Student: There is a tryptophan, large, flat and aromatic, on one helix of this target, a phage tail assembly chaperone from Halomonas. Here are the sequences.

Target: MAARKNPEAHNLRQELLQPLAGYRHKEVPVPTSKRKVIVREPGADDWLEWQARLQAVAGEEVSEDNSDAVSERISRLDDHTPEAAMLVRVLIDPQTYDRIFSDEDVDSVAASWGPVYGRFLNAAFELAGLTTATPVEDAKKN

Starting minibinder: FSTREVFRILARVMAEARKIVEENDDDDIDEALDEFVEEFSGDDHFAQFIREIITAILEILKRERDEEDQ

In silico complex, binder last:
Amino acid sequence: MAARKNPEAHNLRQELLQPLAGYRHKEVPVPTSKRKVIVREPGADDWLEWQARLQAVAGEEVSEDNSDAVSERISRLDDHTPEAAMLVRVLIDPQTYDRIFSDEDVDSVAASWGPVYGRFLNAAFELAGLTTATPVEDAKKN
Amino acid sequence: FSTREVFRILARVMAEARKIVEENDDDDIDEALDEFVEEFSGDDHFAQFIREIITAILEILKRERDEEDQ
């Protein structure tokens, strides 16, 4: 039992933020609960792991020529393993500042994938600067 | 913003990173990155994100090359 039951000192707010100091992050409410989660932006290692999982699911290296076709094929397989591989790395418990899921949870998270997990992952990508393709962002008027 | 769009963007970024590394000497990579990043966004945060990914790929490729030489 590798429990992550670290005694967190709530009176040390700055210290609790230190594990995430290198990342943009925010609290996101869990729709079915009164609790919140912390979502952080992915780091380079997280993106490289995600890319490796994408190619593993695709069964081929992804190139500029085939990237759209591969992405469409993967999305139609209803296989959320690449999304889950990223989510488990960026979803943080606001009480412990530990990951909520571990790498061993990837398959379970993928099998349970739904709109709530998708929203958490989108929040991580938005923190990383991946703007939505939706017209809603146009209202900001640069 | 859908995860499918992120897949497409990142797949293209990875393909372009491989092309940049293969087609340019290390001295020329920064200029090639500048040209590529301008295609994706006018957002400085996104441009920095793309550079961080490509830089991490280069470091991995250099480590693999150095380990083979060891």

Tutor: None of these binders has been made or tested, so structures and outcomes alike are predictions. Each design is compared with the parent, the best so far, and its replacements are kept only if it does better. The starting binder has no reliable placement on the target.

Student: What does E52R do in the binder's third helix?

Tutor: Predicted binding is essentially unchanged. Reversing this charge leaves the placement uncertain, and the parent stays.

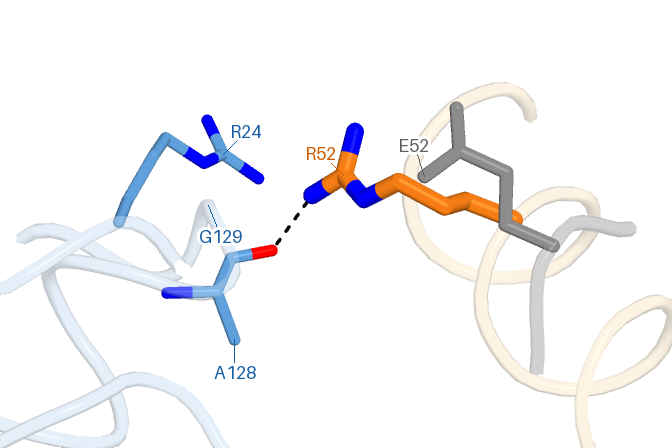
E52R near target R24, A128 and G129, with the old binder laid onto the new pose, the old side chain gray, the new one orange and target residues blue. Throughout, dashed lines are the polar contacts of just the one model drawn; the text follows the consensus of the predictions, so the two can differ.

Student: And L10K, in the first helix?

Tutor: It is predicted to be harmful. A hydrophobic side chain becomes charged, but neither version docks convincingly, so no contact explains the loss.

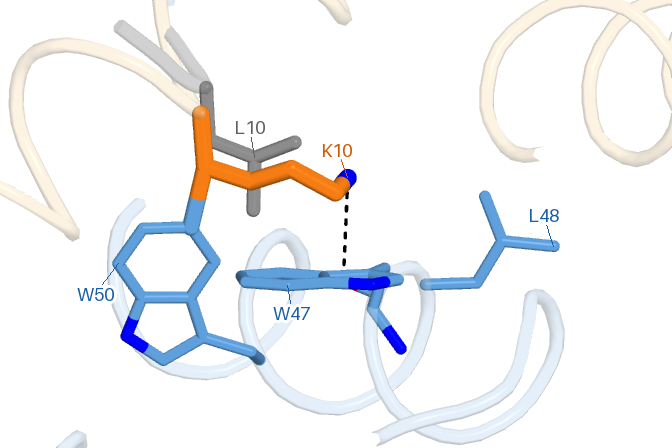
L10K beside target W47, L48 and W50.

Student: What about F1P, at the binder's tip?

Tutor: Computed binding hardly moves. With either ring the binder remains unsettled, and proline is not kept.

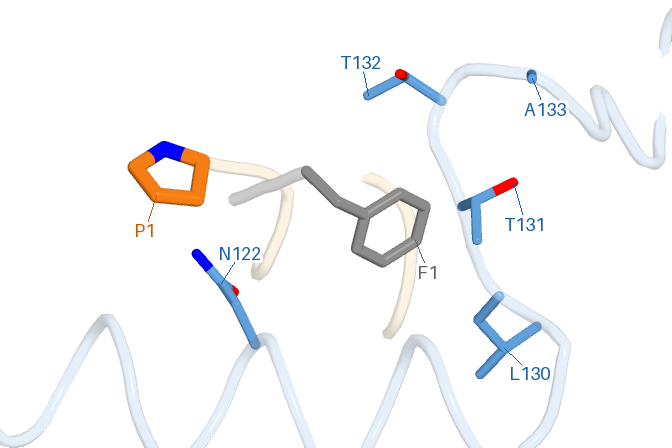
F1P near target L130, T131 and T132.

Student: R18N in the first helix, with F49W and E52A in the third?

Tutor: That design comes out behind in the prediction. It removes charges and enlarges an aromatic ring, but offers no dependable interface to interpret.

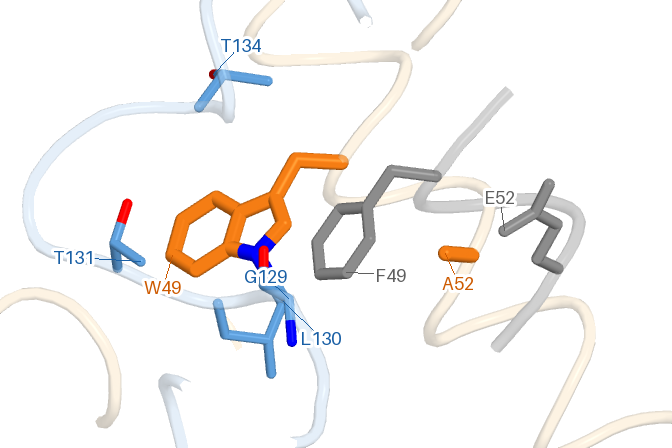
F49W and E52A near target G129, L130 and T131, with the old binder laid onto the new pose.

Student: A15F together with I53A?

Tutor: Predicted binding is weaker. The first helix gains bulk and the third loses it; with docking still uncertain, neither change can be singled out.

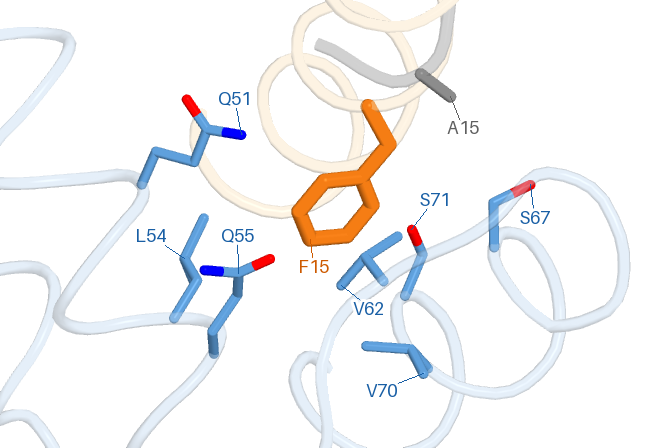
A15F near target Q51, L54 and V62.

Student: F7R, in the first helix?

Tutor: It is predicted to be harmless, though no help. The binder remains unplaced, so this says little about what position 7 needs. The starting sequence is still the parent.

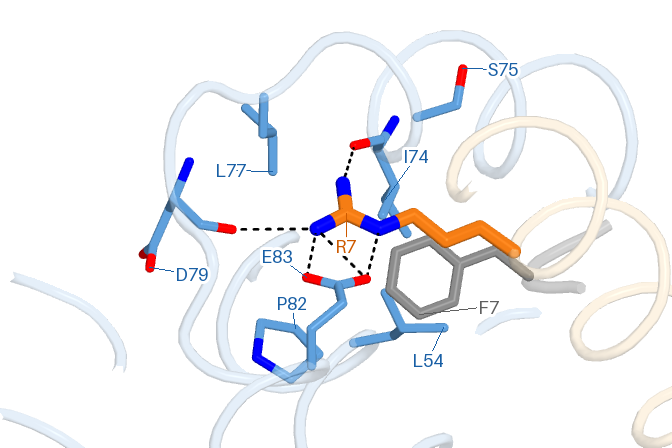
F7R near target L54, I74 and E83.

Student: L10F and M14E, plus F46Y in the third helix?

Tutor: Predicted binding is improved, giving a new parent with a credible pose. Binder F10 rests against target W47, L48 and Q51, E14 lies on target L48, and Y46 grazes target G129 and L130. An aromatic ring plausibly suits the tryptophan and leucine, though the replacements share the credit.

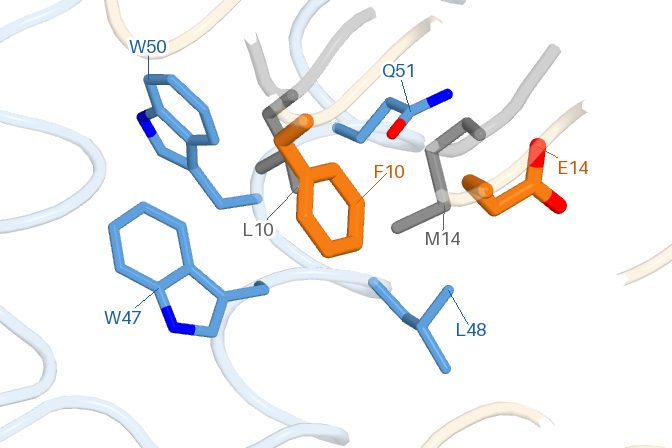
L10F and M14E with target W47, L48, W50 and Q51.

Student: What happens with E14D?

Tutor: Computed binding goes down. Glutamate reached target L48, while with aspartate the pose becomes unreliable. The charge is the same, so the extra carbon's reach probably matters.

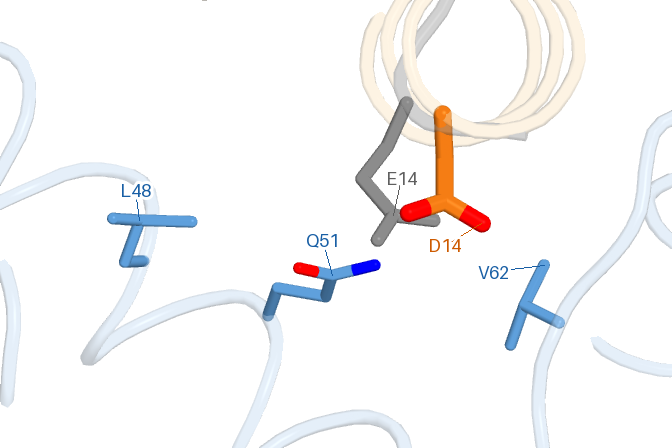
E14D near target L48, Q51 and V62.

Student: V6K and A11P in the first helix, with A56V in the third?

Tutor: Together they are predicted to be harmful, and the docking becomes doubtful. Binder V6 sat among target W47, W50, F125 and L130, an unwelcoming place for a charge. Proline could also disrupt the helix where A11 skimmed target Q51, V62 and S67, so the cause is unresolved.

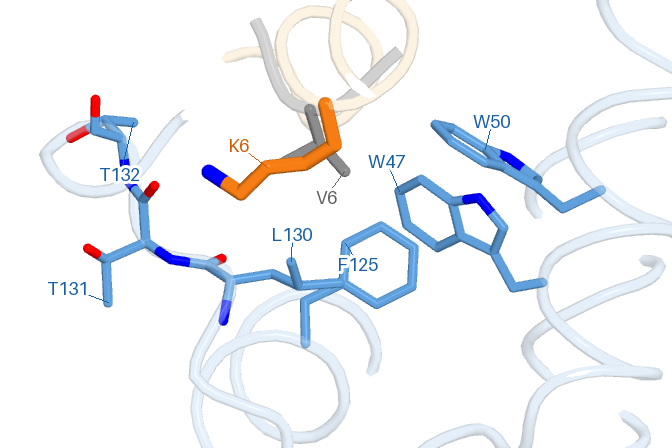
V6K among target W47, W50, F125 and L130.

Student: V6D, K19R and A56Y?

Tutor: Predicted binding is reduced, again without a trustworthy pose. Binder K19 only brushed target E64, and A56 target A44. That makes a charge in the hydrophobic patch around position 6 the likelier problem, although a bulky tyrosine could contribute.

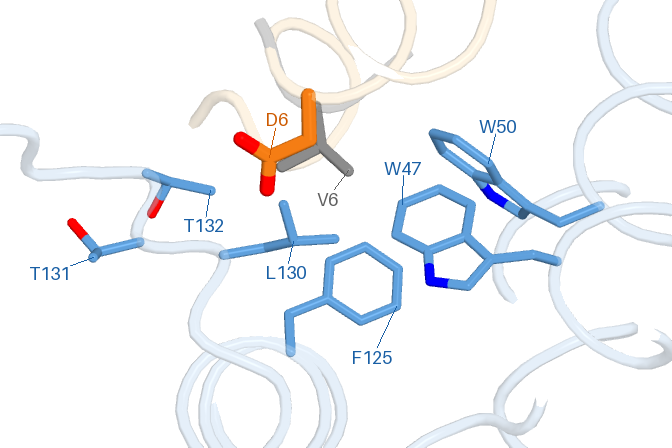
V6D among target W47, W50, F125 and L130.

Student: And A56Q alone?

Tutor: This comes out ahead in the prediction and becomes the parent. Where alanine scarcely reached target A44, glutamine lies against it and hydrogen-bonds to its backbone. A long polar side chain can apparently find a partner even beside a nonpolar residue. Binder F1 also gains contact with target F125.

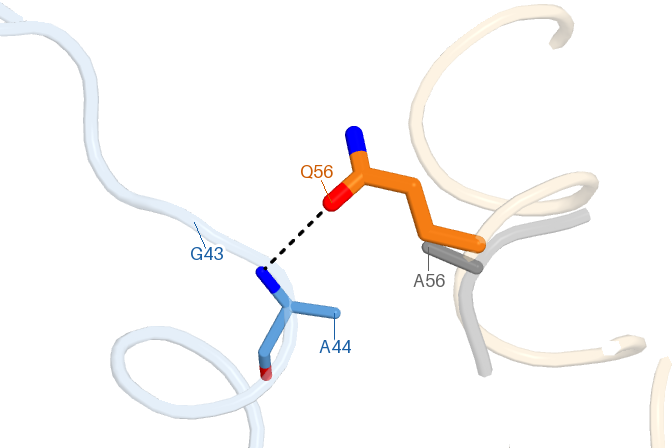
A56Q beside target G43 and A44.

Student: Q48D, also in the third helix?

Tutor: Predicted binding is weaker. Glutamine leaned on target G129, whereas aspartate holds no lasting contact, perhaps because it is shorter. Binder F1 loses target F125 too.

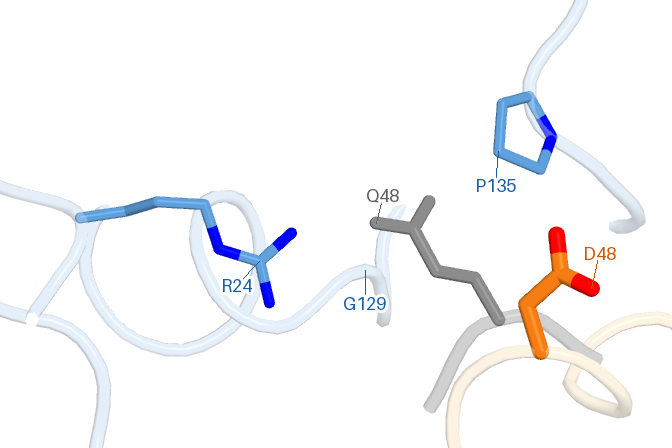
Q48D near target R24, G129 and P135.

Student: A11N with A15F?

Tutor: Computed binding goes up, and both pass to the new parent. Binder N11 keeps alanine's contact with target V62 and adds hydrogen bonds to Q51 and S67, good partners for an amide. Binder F15 covers the target loop at V62, S63 and E64, where alanine met only E64. Either could drive the gain, which comes despite binder F7 leaving target V70.

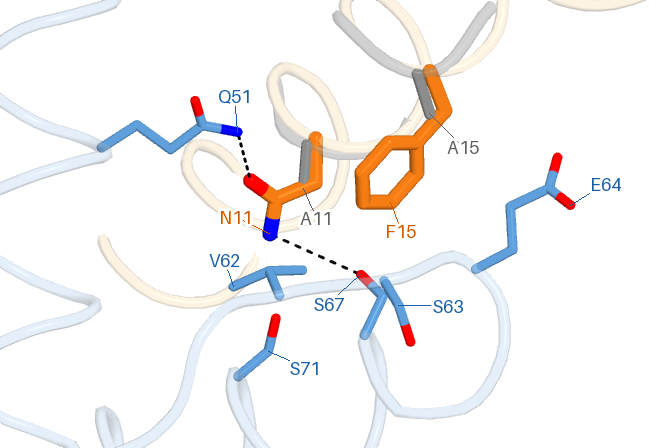
A11N and A15F with target Q51, V62, S63, E64 and S67.

Student: V6G and F15Y, with H45R in a binder loop?

Tutor: The design falls behind in the prediction. Binder G6 gives up valine's hydrophobic packing, just grazing target W47, and Y15 retains only target E64. Binder R45 touches target A133 in place of histidine's hydrogen bond to T131, and binder N11 loses its bond to target S67. Any of these might contribute.

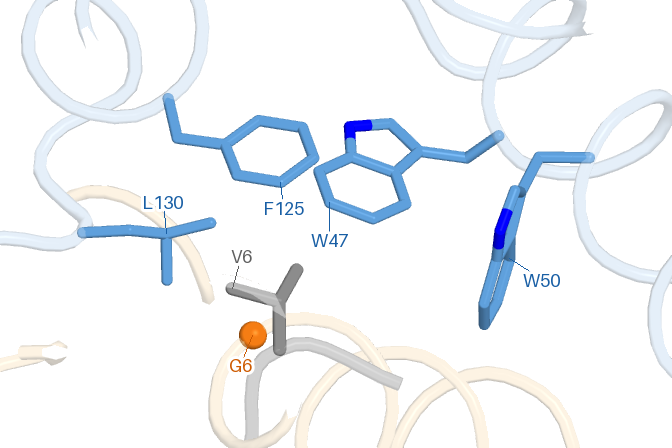
V6G with target W47, W50, F125 and L130.

Student: F1P, H45G and E52R together?

Tutor: Predicted binding is stronger, so this becomes the parent. Binder E52 formed a salt bridge with target R24 but sat near the like-charged E41. Arginine reverses that, pairing with E41, and also packs against target R24 and A128. Binder P1 keeps target L130 but not T132, G45 lets go of target T131, and binder R4 switches its salt bridge from target E72 to E83. F1P and E52R each did little in the unplaced binder, so context may matter, but neither is isolated here.

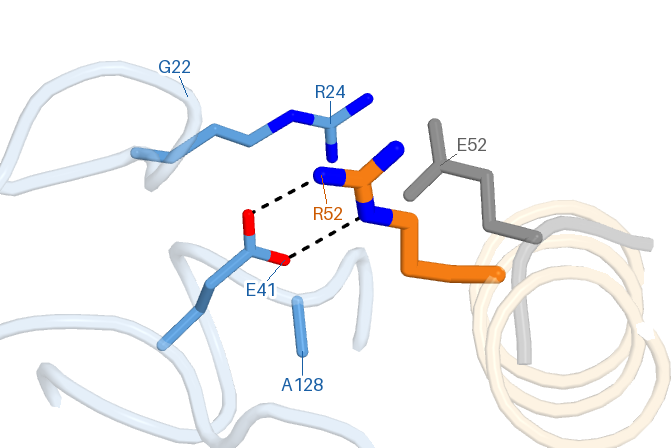
E52R with target G22, R24, E41 and A128.

Student: What does V6L do?

Tutor: It is predicted to be helpful and is carried forward. Valine here touched target W47, W50 and F125; leucine reaches W47, F125 and L130. A larger hydrophobic side chain seems to fit this patch, consistent with the setbacks for designs carrying lysine, aspartate or glycine. Binder R4 also moves back against target S71 and E72.

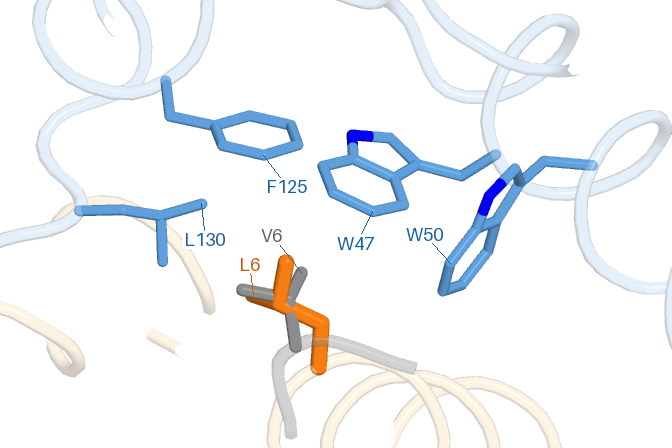
V6L among target W47, W50, F125 and L130.

Student: R4A in the first helix, with R65K and E67A in the third?

Tutor: Predicted binding is reduced. Binder R4 lay along target S71, E72 and S75, forming a salt bridge with E72; alanine keeps only S75. Binder L6 also loses target W47. Positions 65 and 67 have no stable target contact before or after, so R4A is the likeliest cause.

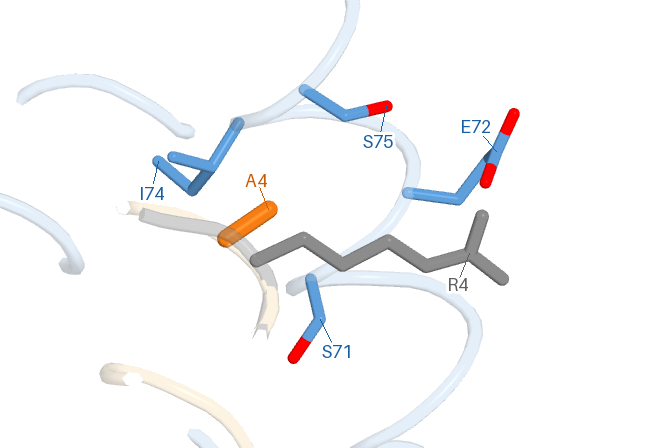
R4A beside target S71, E72, I74 and S75.

Student: I57L, in the third helix?

Tutor: Computed binding rises, making this the parent. Isoleucine only skimmed target A44, while leucine settles against L48, and binder I60 gains contact with target D45. The side chains are the same size, so branching farther from the backbone probably gives a better fit.

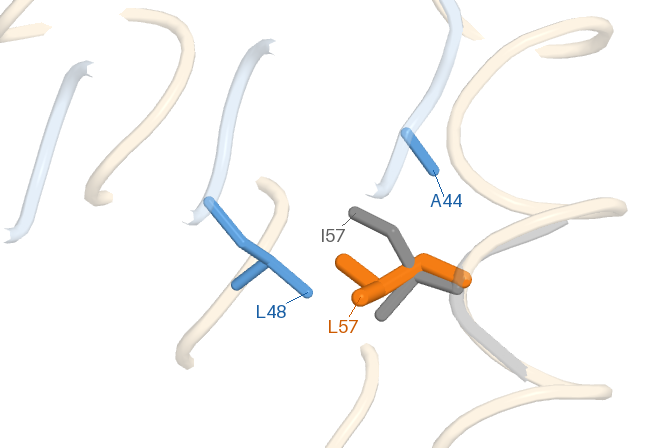
I57L beside target A44 and L48.

Student: And I53A alone?

Tutor: It is predicted to be harmful. Isoleucine covered target G43, A44 and W47, but alanine hardly reaches A44, presumably leaving a gap. Binder E14 also loses a hydrogen bond to target Q51, and I60 its contact with target L48.

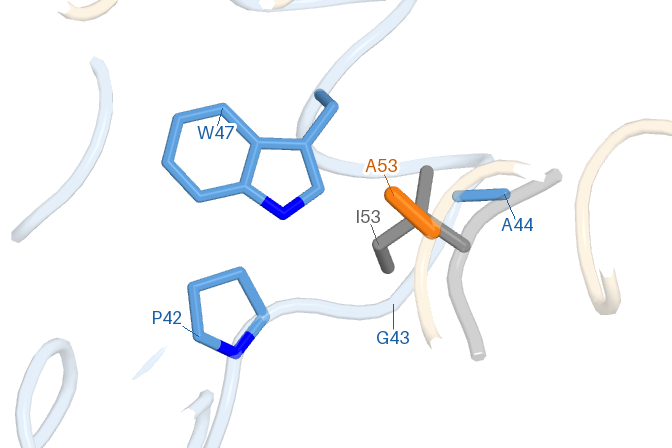
I53A with target P42, G43, A44 and W47.

Student: Which design is best overall?

Tutor: The parent that gained I57L. It comes out far ahead of the start in the prediction, with a confidently modelled interface. It carries F1P, V6L, L10F, A11N, M14E, A15F, H45G, F46Y, E52R, A56Q and I57L.

Final minibinder: PSTRELFRIFNRVEFEARKIVEENDDDDIDEALDEFVEEFSGDDGYAQFIRRIITQLLEILKRERDEEDQ

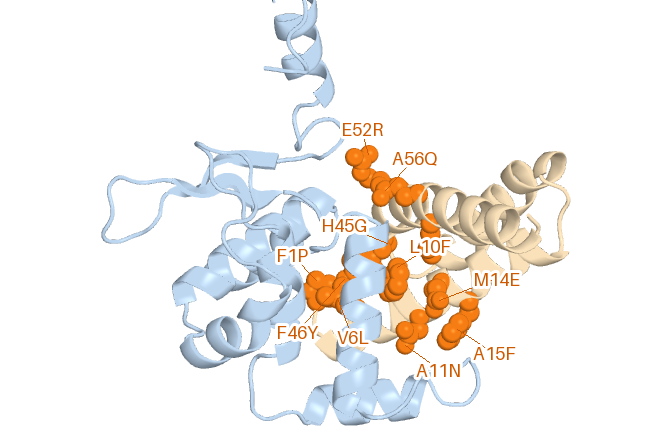
The whole final complex, with the target pale blue, the binder pale orange and side chains that differ from the start as orange spheres.

Student: So what does this target want from a binder?

Tutor: The predictions favor hydrophobic cover around target W47 and L48, supplied by binder L6, F10, F49, I53, L57 and I60. Binder F7 fills the neighboring surface around target W50, L54 and I74, and F15 covers the V62 loop.

Around that core, they favor polar side chains that reach a partner: binder N11 to target Q51 and S67, E14 to target Q51, and Q56 to the backbone of target A44. Binder R4, K19 and R52 supply positive charge opposite target E72, E64 and E41, respectively.

They disfavor shortening binder E14, Q48 or I53. On less direct evidence, from combined replacements, they also argue against a charge or glycine at position 6 and against removing the arginine at position 4.